# Nanobody recognition of a Peptostreptococcus metallophosphoesterase

The target is a metallophosphoesterase from Peptostreptococcus.

Target sequence: MIYITGDIHGWEGIGTRLSYSKNKTREKLNENDLLIVLGDFGVVWNGNKADNYWLDWLNNKPFTTLFIDGNHENFNLLNQYPIAKFKGGKVHKIRDNVLHLMRGEIFEIEGKSFFCMGGAESIDKVYRKENISWWKEELPNYRELTNGLESLSECNNKVDYILTHCFIKDFENSIFNRAYDNYLLDYFNDIKINVKYDKWFFGHYHKDLEYDEKHVCVYKKIIRLD

Starting nanobody, numbered sequentially along its chain: QVQLQESGGGLVQPGGSLRLSCAASGLTISNKTMSWYRQAPGKERELVATTSNSGGSTQYADSVKGRFTISRDNAKNTVSLQMNSLKPEDTAVYYCNLQLQLGSFPINYWGQGTQVTVSS

Structure prediction before any mutation:
């Protein structure tokens, strides 16, 4: 069974959201289950003992943890993990049971296709320090965007699910009452218009909200895909 | 990586024929627009023939209509240009092109080119 959740933001989100002993109303995930985190994972950040404790805690769970990247990841550390294949797409292997779904890849999981494109633009980057608390790699580069188009074209621009961190400009305008010109939001708008899919899940905005029947913002909820 | 490799160029007498081939790797051609371009010395690269993915729509430059035929073989991942009744003015480097586009994001891939020389 496939489960989806939004921004975790490191150890605190793991403890409050994923611990069964603290959240008894949630189904207990088993070895046949996958949990997909929609960016801002937060445990590939300092590269210290605390990060490794929580990566190992997740690794020891019976379920497999998958994540796409958000705009609050240490991309220097993330990009140093070995690349491997998982369900037809490329991942960074953080642990045997903790995998980063790489940008522009398509994964075949339980007979469903998943197009993944992590990243987002930070609106608070003026208050942060490059390569310490902010990285320019938070936005996909040209090669990663091209990989996405190549992957989608090989599937005739049709997938079952789309997983991203941020979404489109119209949605951001509806939440923030302002618009950023951001090439990633334009890229996602082109996907929305030109790609066929059943549902698109995204995080980033810290809301549990169905934008419409096909577009779902996820934060603290754990959604089971049927 | 996407790569296009042309072959079949050479020297031919006026009125002769050549068949160019372009082998693609890294992407399938079946849902892509494939084209042949040519560039003569001192001239700009010009479109020669195009075949779209939408059921065999083809277009030709006026200078080659009735003489050249573009075709594709999706199983072999190749596109070909049959060139008949060749003229000295057909002398050029011929380039294979694969076009990939999603909305406002166009990507063009080019081969290295193959020389066609029609001696007068």
């Amino acid at each position: 069974m496939i489960y989806i959740t939004g921004d975790i933001h490191g150890w605190e989100g793991i403890g409050t959201r994923l611990s069964y002993s603290k959240n008894k109303t949630r189904e207990k995930l088993n070895e046949n289950d996958l949990l997909i985190v929609l960016g801002d994972f937060g445990v590939v950040w300092n590269g210290n003992k605390a990060d490794n404790y929580w990566l190992d805690w997740l690794n020891n769970k019976p379920f497999t943890t998958l994540f796409i990247d958000g705009n609050h990841e240490n991309f220097n550390l993330l990009n140093q993990y070995p690349i491997a294949k998982f369900k037809g797409g490329k991942v960074h292997k953080i642990r045997d049971n903790v995998l980063h779904l790489m940008r522009g890849e398509i994964f075949e999981i339980e007979g469903k296709s998943f197009f993944c494109m992590g990243g987002a633009e930070s609106i608070d980057k003026v208050y942060r320090k490059e390569n310490i608390s902010w990285w320019k790699e938070e936005l996909p580069n040209y090669r990663e965007l091209t990989n996405g188009l190549e992957s989608l074209s090989e599937c005739n621009n049709k997938v079952d699910y789309i997983l991203t961190h941020c979404f489109i400009k119209d949605f951001e305008n509806s939440i923030f009452n302002r618009a950023y010109d951001n090439y990633l939001l334009d890229y996602f708008n082109d996907i929305k218009i030109n790609v066929k899919y059943d549902k698109w899940f995204f995080g980033h905005y810290h809301k549990d909200l169905e934008y419409d029947e096909k577009h779902v913002c996820v934060y603290k909820k754990i959604i089971r895909l049927d | 990586q996407v790569q296009l490799q042309e072959s079949g160029g050479g020297l031919v007498q006026p009125g002769g024929s050549l068949r160019l081939s372009c082998a693609a790797s890294g992407l399938t051609i079946s849902n892509k627009t494939m084209s042949w371009y040519r560039q003569a010395p001192g001239k700009e690269r010009e479109l020669v023939a195009t075949t779209s993915n939408s059921g065999g729509s083809t277009q030709y430059a006026d200078s080659v209509k009735g003489r050249f035929t573009i075709s594709r073989d999706n199983a072999k991942n190749t596109v070909s240009l049959q060139m008949n009744s060749l003229k000295p003015e057909d002398t050029a480097v011929y380039y294979c092109n694969l076009q990939l586009q999603l909305g406002s994001f166009p990507i063009n891939y080019w081969g290295q080119g193959t020389q066609v020389t029609v001696s007068s």

All structures and outcomes here are computed predictions, and none has been checked by experiment.

## CDR1 and CDR3 along the target's helices

The starting nanobody is the initial template, the best design so far. The first candidate makes L27->N in CDR1, and L100->I and G103->D in CDR3. Both leucines rest against the target's E150, L27 also meets E154, and G103 grazes D190 and N194. The predicted takeaway is that binding deteriorates sharply. No reliable pose emerges. An aspartate near the target's D190 could be repelled, but the edits cannot be judged separately.

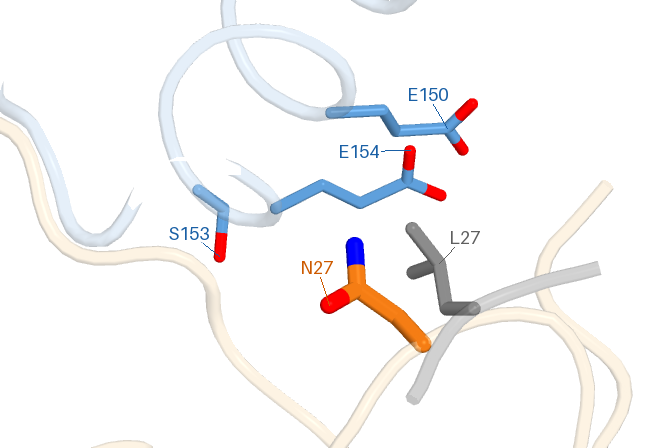
L27->N near target E150, S153 and E154, with the old side chain gray, the new one orange and target residues blue. The close-ups each come from a single predicted structure, whose polar contacts are dashed; the discussion ignores those that don't recur across predictions.

The next candidate combines L100->I, G103->Q and F105->P. Besides the positions near target E150 and D190, this alters F105, which lies against the target's L149 and Y187. Relative to the template, the computed outcome is a large loss. The binder's placement is uncertain. Proline removes an aromatic surface and constrains the loop, though either accompanying edit may also contribute.

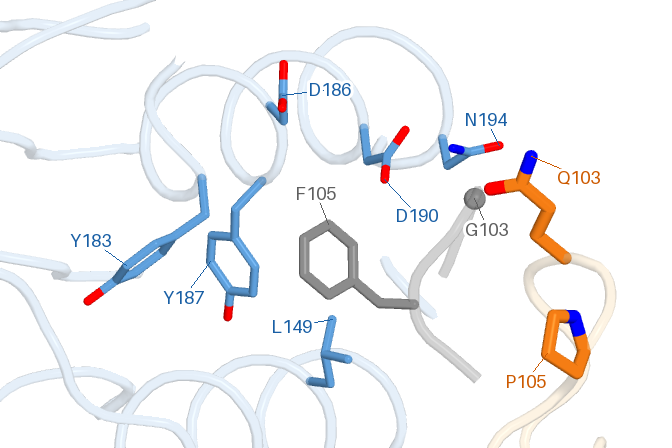
G103->Q and F105->P overlaid on the template's pose, near target L149, Y187, D190 and N194.

L27->T, F105->I and Y109->F come together. In the template, L27 touches target E150 and E154, F105 covers L149 and Y187, and Y109 hydrogen-bonds to E150. This variant is predicted to be a much weaker binder. It has no dependable pose. Phenylalanine lacks tyrosine's hydroxyl and the other replacements are smaller, so both polar and nonpolar contacts may suffer.

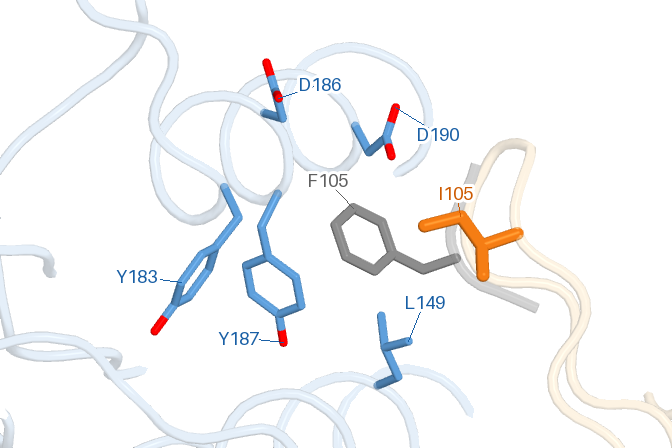
F105->I overlaid on the template's pose, near target L149, Y187 and D190.

G103->A, S104->P and Y109->N all fall in CDR3. G103 skims the target, S104 hydrogen-bonds to target D190 through backbone and side chain, and Y109 bonds to E150. Against the template, the candidate loses heavily on predicted affinity. Its orientation is unresolved. Proline has neither a backbone NH nor a hydroxyl to offer D190, one plausible cause among these edits.

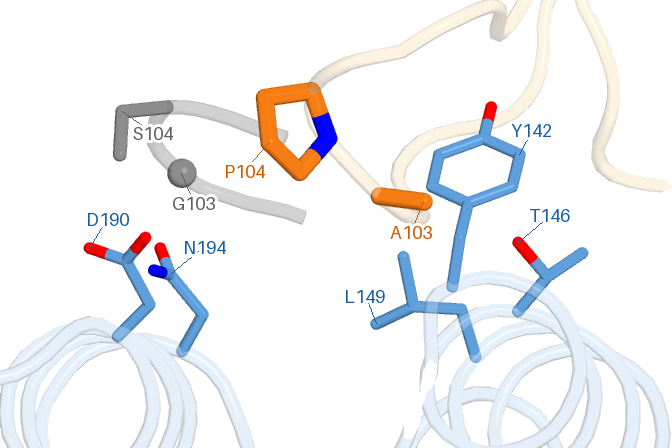
S104->P and G103->A overlaid on the template's pose, with target L149, D190 and N194.

## The CDR1 rim and CDR2

N31->Y replaces a CDR1 asparagine that hydrogen-bonds to the target's N156 and the backbone of S153. In the prediction, binding deteriorates. No convincing pose remains. A bulky ring probably cannot reproduce the short amide's bonding geometry.

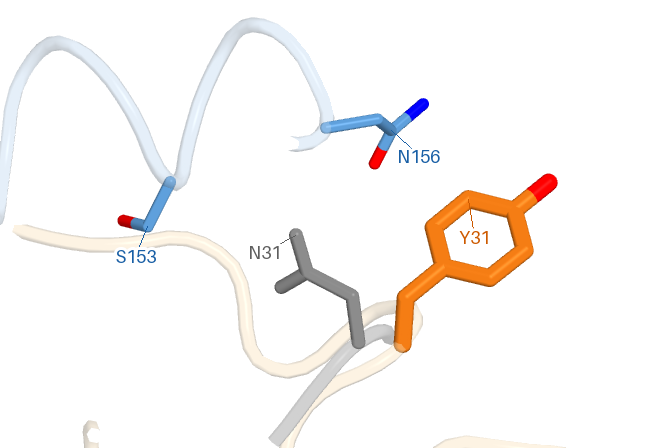
N31->Y beside target S153 and N156.

S54->D changes a CDR2 serine with no persistent target contact. With the template as the comparison, the computed outcome is a gain. The aspartate makes no lasting contact either, so the contacts do not explain the result. D54 enters the template.

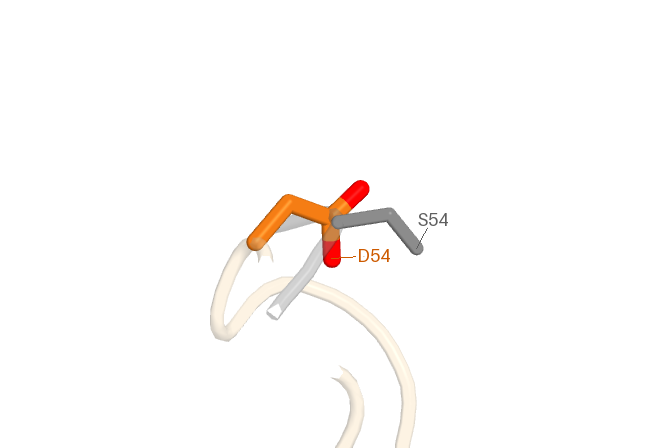
S54->D, with no target residue close enough to draw.

## The CDR3 tip and target D190

The following candidate carries K32->Q, S104->R and F105->Y. K32 in CDR1 forms a salt bridge with target E154, S104 bonds to D190, and F105 leans on L149 and Y187. The variant is expected to bind far more weakly than the template. It finds no trustworthy pose. Glutamine gives up the bridge's charge, arginine is much longer than serine, and tyrosine brings a hydroxyl to a largely nonpolar patch; any could matter.

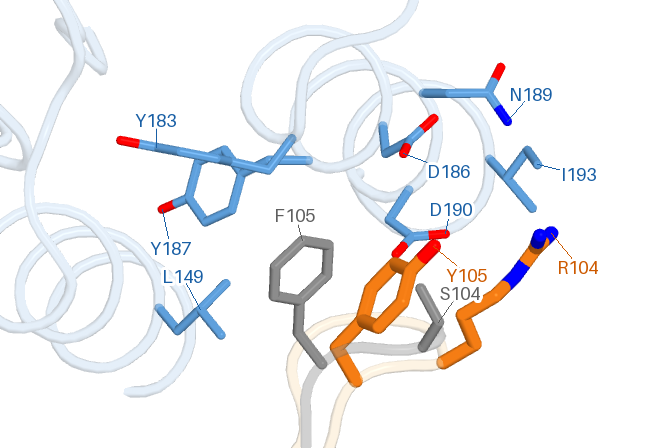
F105->Y and S104->R overlaid on the template's pose, near target L149, Y187 and D190.

S104->G, made alone, removes the side chain that hydrogen-bonds to target D190. The candidate loses to the template on modelled affinity. Its pose is uncertain. The missing hydroxyl is a likely cause, perhaps along with glycine's extra flexibility.

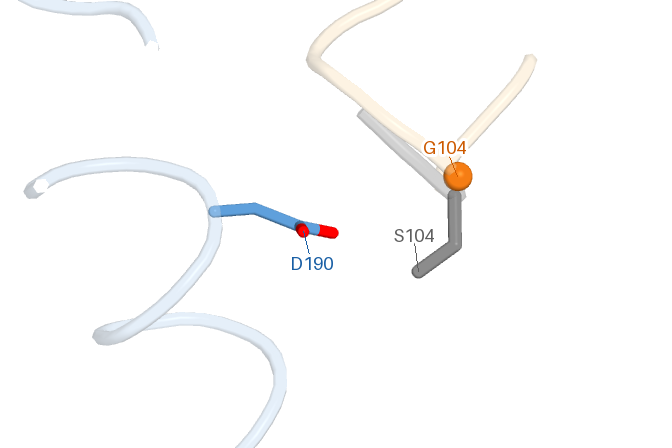
S104->G beside target D190.

N53->G, S104->T and I107->V are combined next. N53 in CDR2 has no stable target contact, S104 bonds to target D190, and I107 sits against T146 and L149. Here the prediction is that binding improves.

T104 keeps the backbone and side-chain bonds to D190, while G53 stays out of steady contact. V107 retains only T146, and the binder's L102 lets go of target I191, N194 and V195. Threonine may steady the loop while preserving the hydroxyl, but no edit can be credited individually. All three pass into the template.

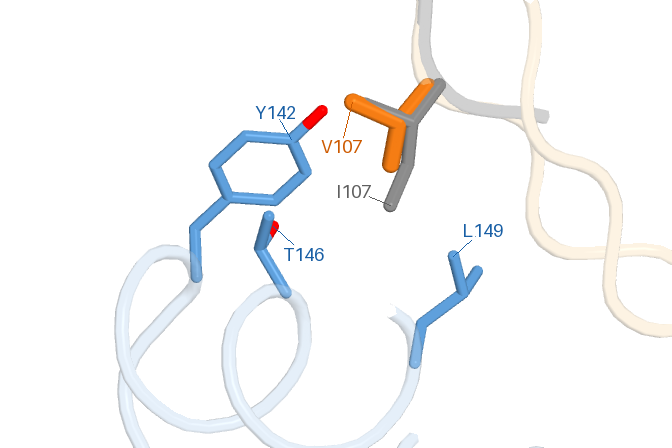
I107->V near target Y142, T146 and L149.

## The patch between target L149 and D190

F105->L replaces a ring that now spans the target's Y142, L145, L149 and Y187. The predicted outcome, relative to the template, is a loss. L105 reaches only Y187 and D190. The binder's V107 leaves target T146, although L102 recovers I191, N194 and V195. Leucine is hydrophobic but apparently too small to cover this broad patch.

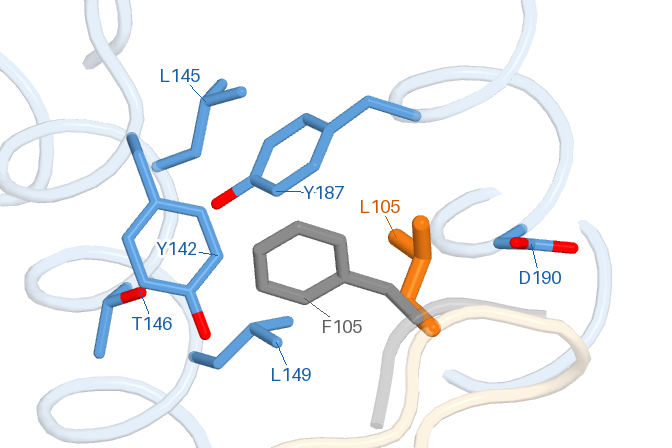
F105->L among target Y142, L145, L149, Y187 and D190.

Another candidate joins F105->L with L27->F and V107->R. F105 covers that same patch, L27 meets target E150 and E154, and V107 touches T146. This variant is modelled as a far weaker binder than the template. It cannot be placed with confidence. Since F105->L alone costs less, the added bulk at 27, the long charged chain at 107, or both probably deepen the loss.

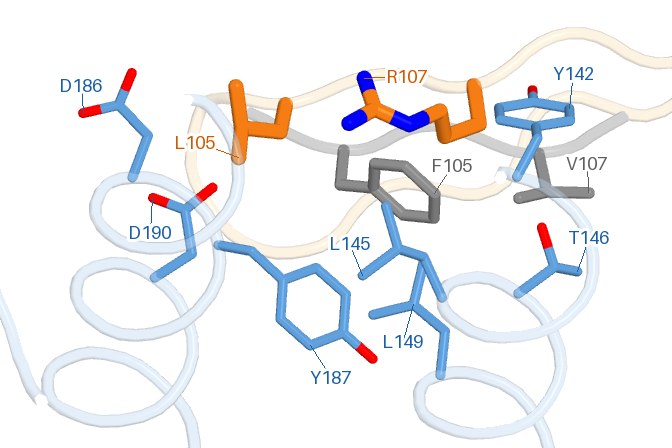
F105->L and V107->R near target Y142, T146, L149 and Y187.

T104->G removes the threonine whose backbone and side chain both bond to target D190. Against the template, it loses on predicted affinity. The backbone bond survives and the binder's L102 picks up target I191 and N194, but the side-chain bond disappears. Together with S104->G, this suggests that the hydroxyl matters in its own right.

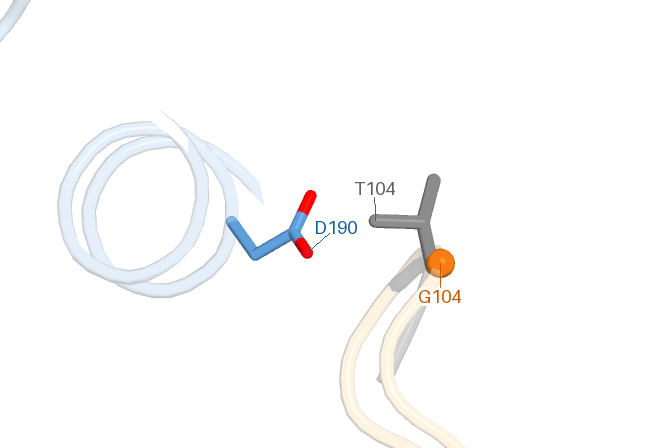
T104->G beside target D190.

## CDR1 at target E154 and the CDR3 flank

L27->P alters the leucine lying across target E150 and E154. The computed takeaway is that binding deteriorates greatly. P27 keeps only E154, and the neighboring T28 loses its hydrogen bonds and packing with that glutamate. New contacts from the binder's L102 to target Y187 and I191 do not compensate. Proline probably bends CDR1 out of the shape that presents T28.

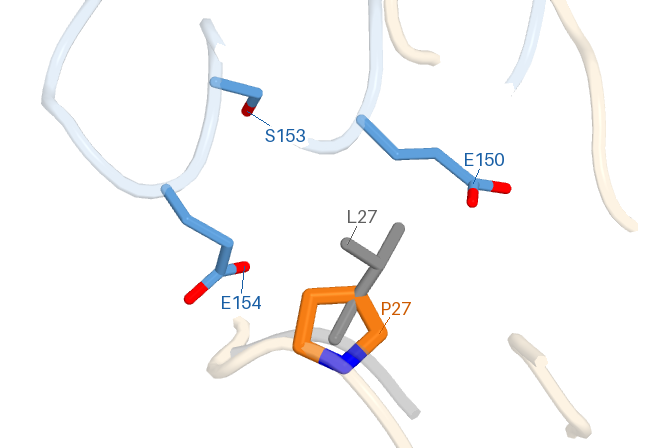
L27->P near target E150, S153 and E154.

P106->R changes a CDR3 proline that only brushes target Y142. Compared with the template, the predicted outcome is a gain. R106 also just grazes Y142, but the binder's F105 adds a backbone hydrogen bond to target D190, L102 regains I191, and K32 settles against S153. The benefit seems indirect: removing proline may let the loop seat its other residues better. R106 is kept.

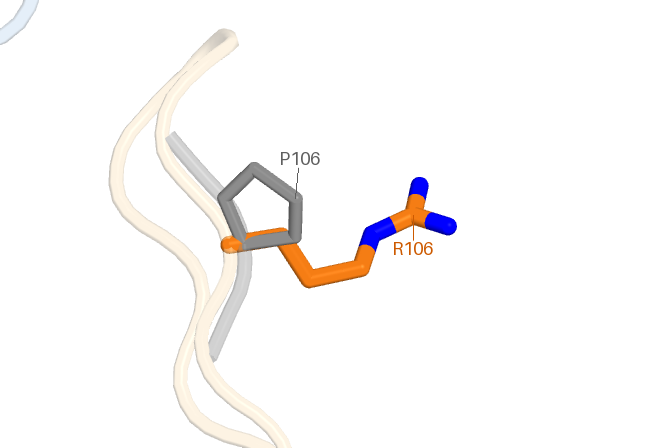
P106->R, with no target residue close enough to draw.

## The assembled interface

The best design carries N53->G, S54->D, S104->T, P106->R and I107->V. It is predicted to bind far better than the starting nanobody, with moderate confidence in the modelled interface.

Final sequence: QVQLQESGGGLVQPGGSLRLSCAASGLTISNKTMSWYRQAPGKERELVATTSGDGGSTQYADSVKGRFTISRDNAKNTVSLQMNSLKPEDTAVYYCNLQLQLGTFRVNYWGQGTQVTVSS

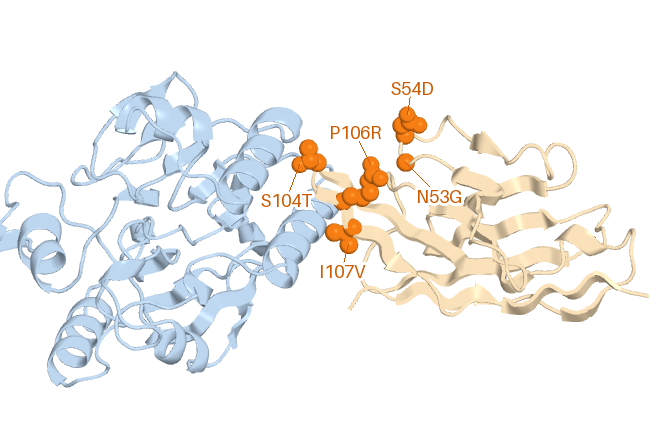
The final complex, with the target pale blue, the binder pale orange and side chains that differ from the start as orange spheres.

The predictions favor a CDR3 that covers the target's nonpolar helical surface. Phenylalanine at binder position 105 spans target Y142, L145, T146, L149 and Y187. Aliphatic side chains surround it, with L100, L102 and V107 all meeting target L149. Position 104 is best served by a small hydroxyl-bearing residue, threonine or serine, bonded to target D190.

The target's glutamates hold the rest. The binder's Y109 hydrogen-bonds to E150, L27 lies across E150 and E154, and E154 receives hydrogen bonds from T28 and a salt bridge from K32. At the rim, the short amide of N31 suits target N156.

The predictions argue against proline at binder position 27, tyrosine at 31, glycine at 104 and leucine at 105. Edits to K32, L100, G103 and Y109 appear only in losing combinations, so their individual costs are unknown. The room for improvement seems to lie beside the main contacts, with aspartate at 54 and arginine at 106, while the anchoring side chains keep their chemistry.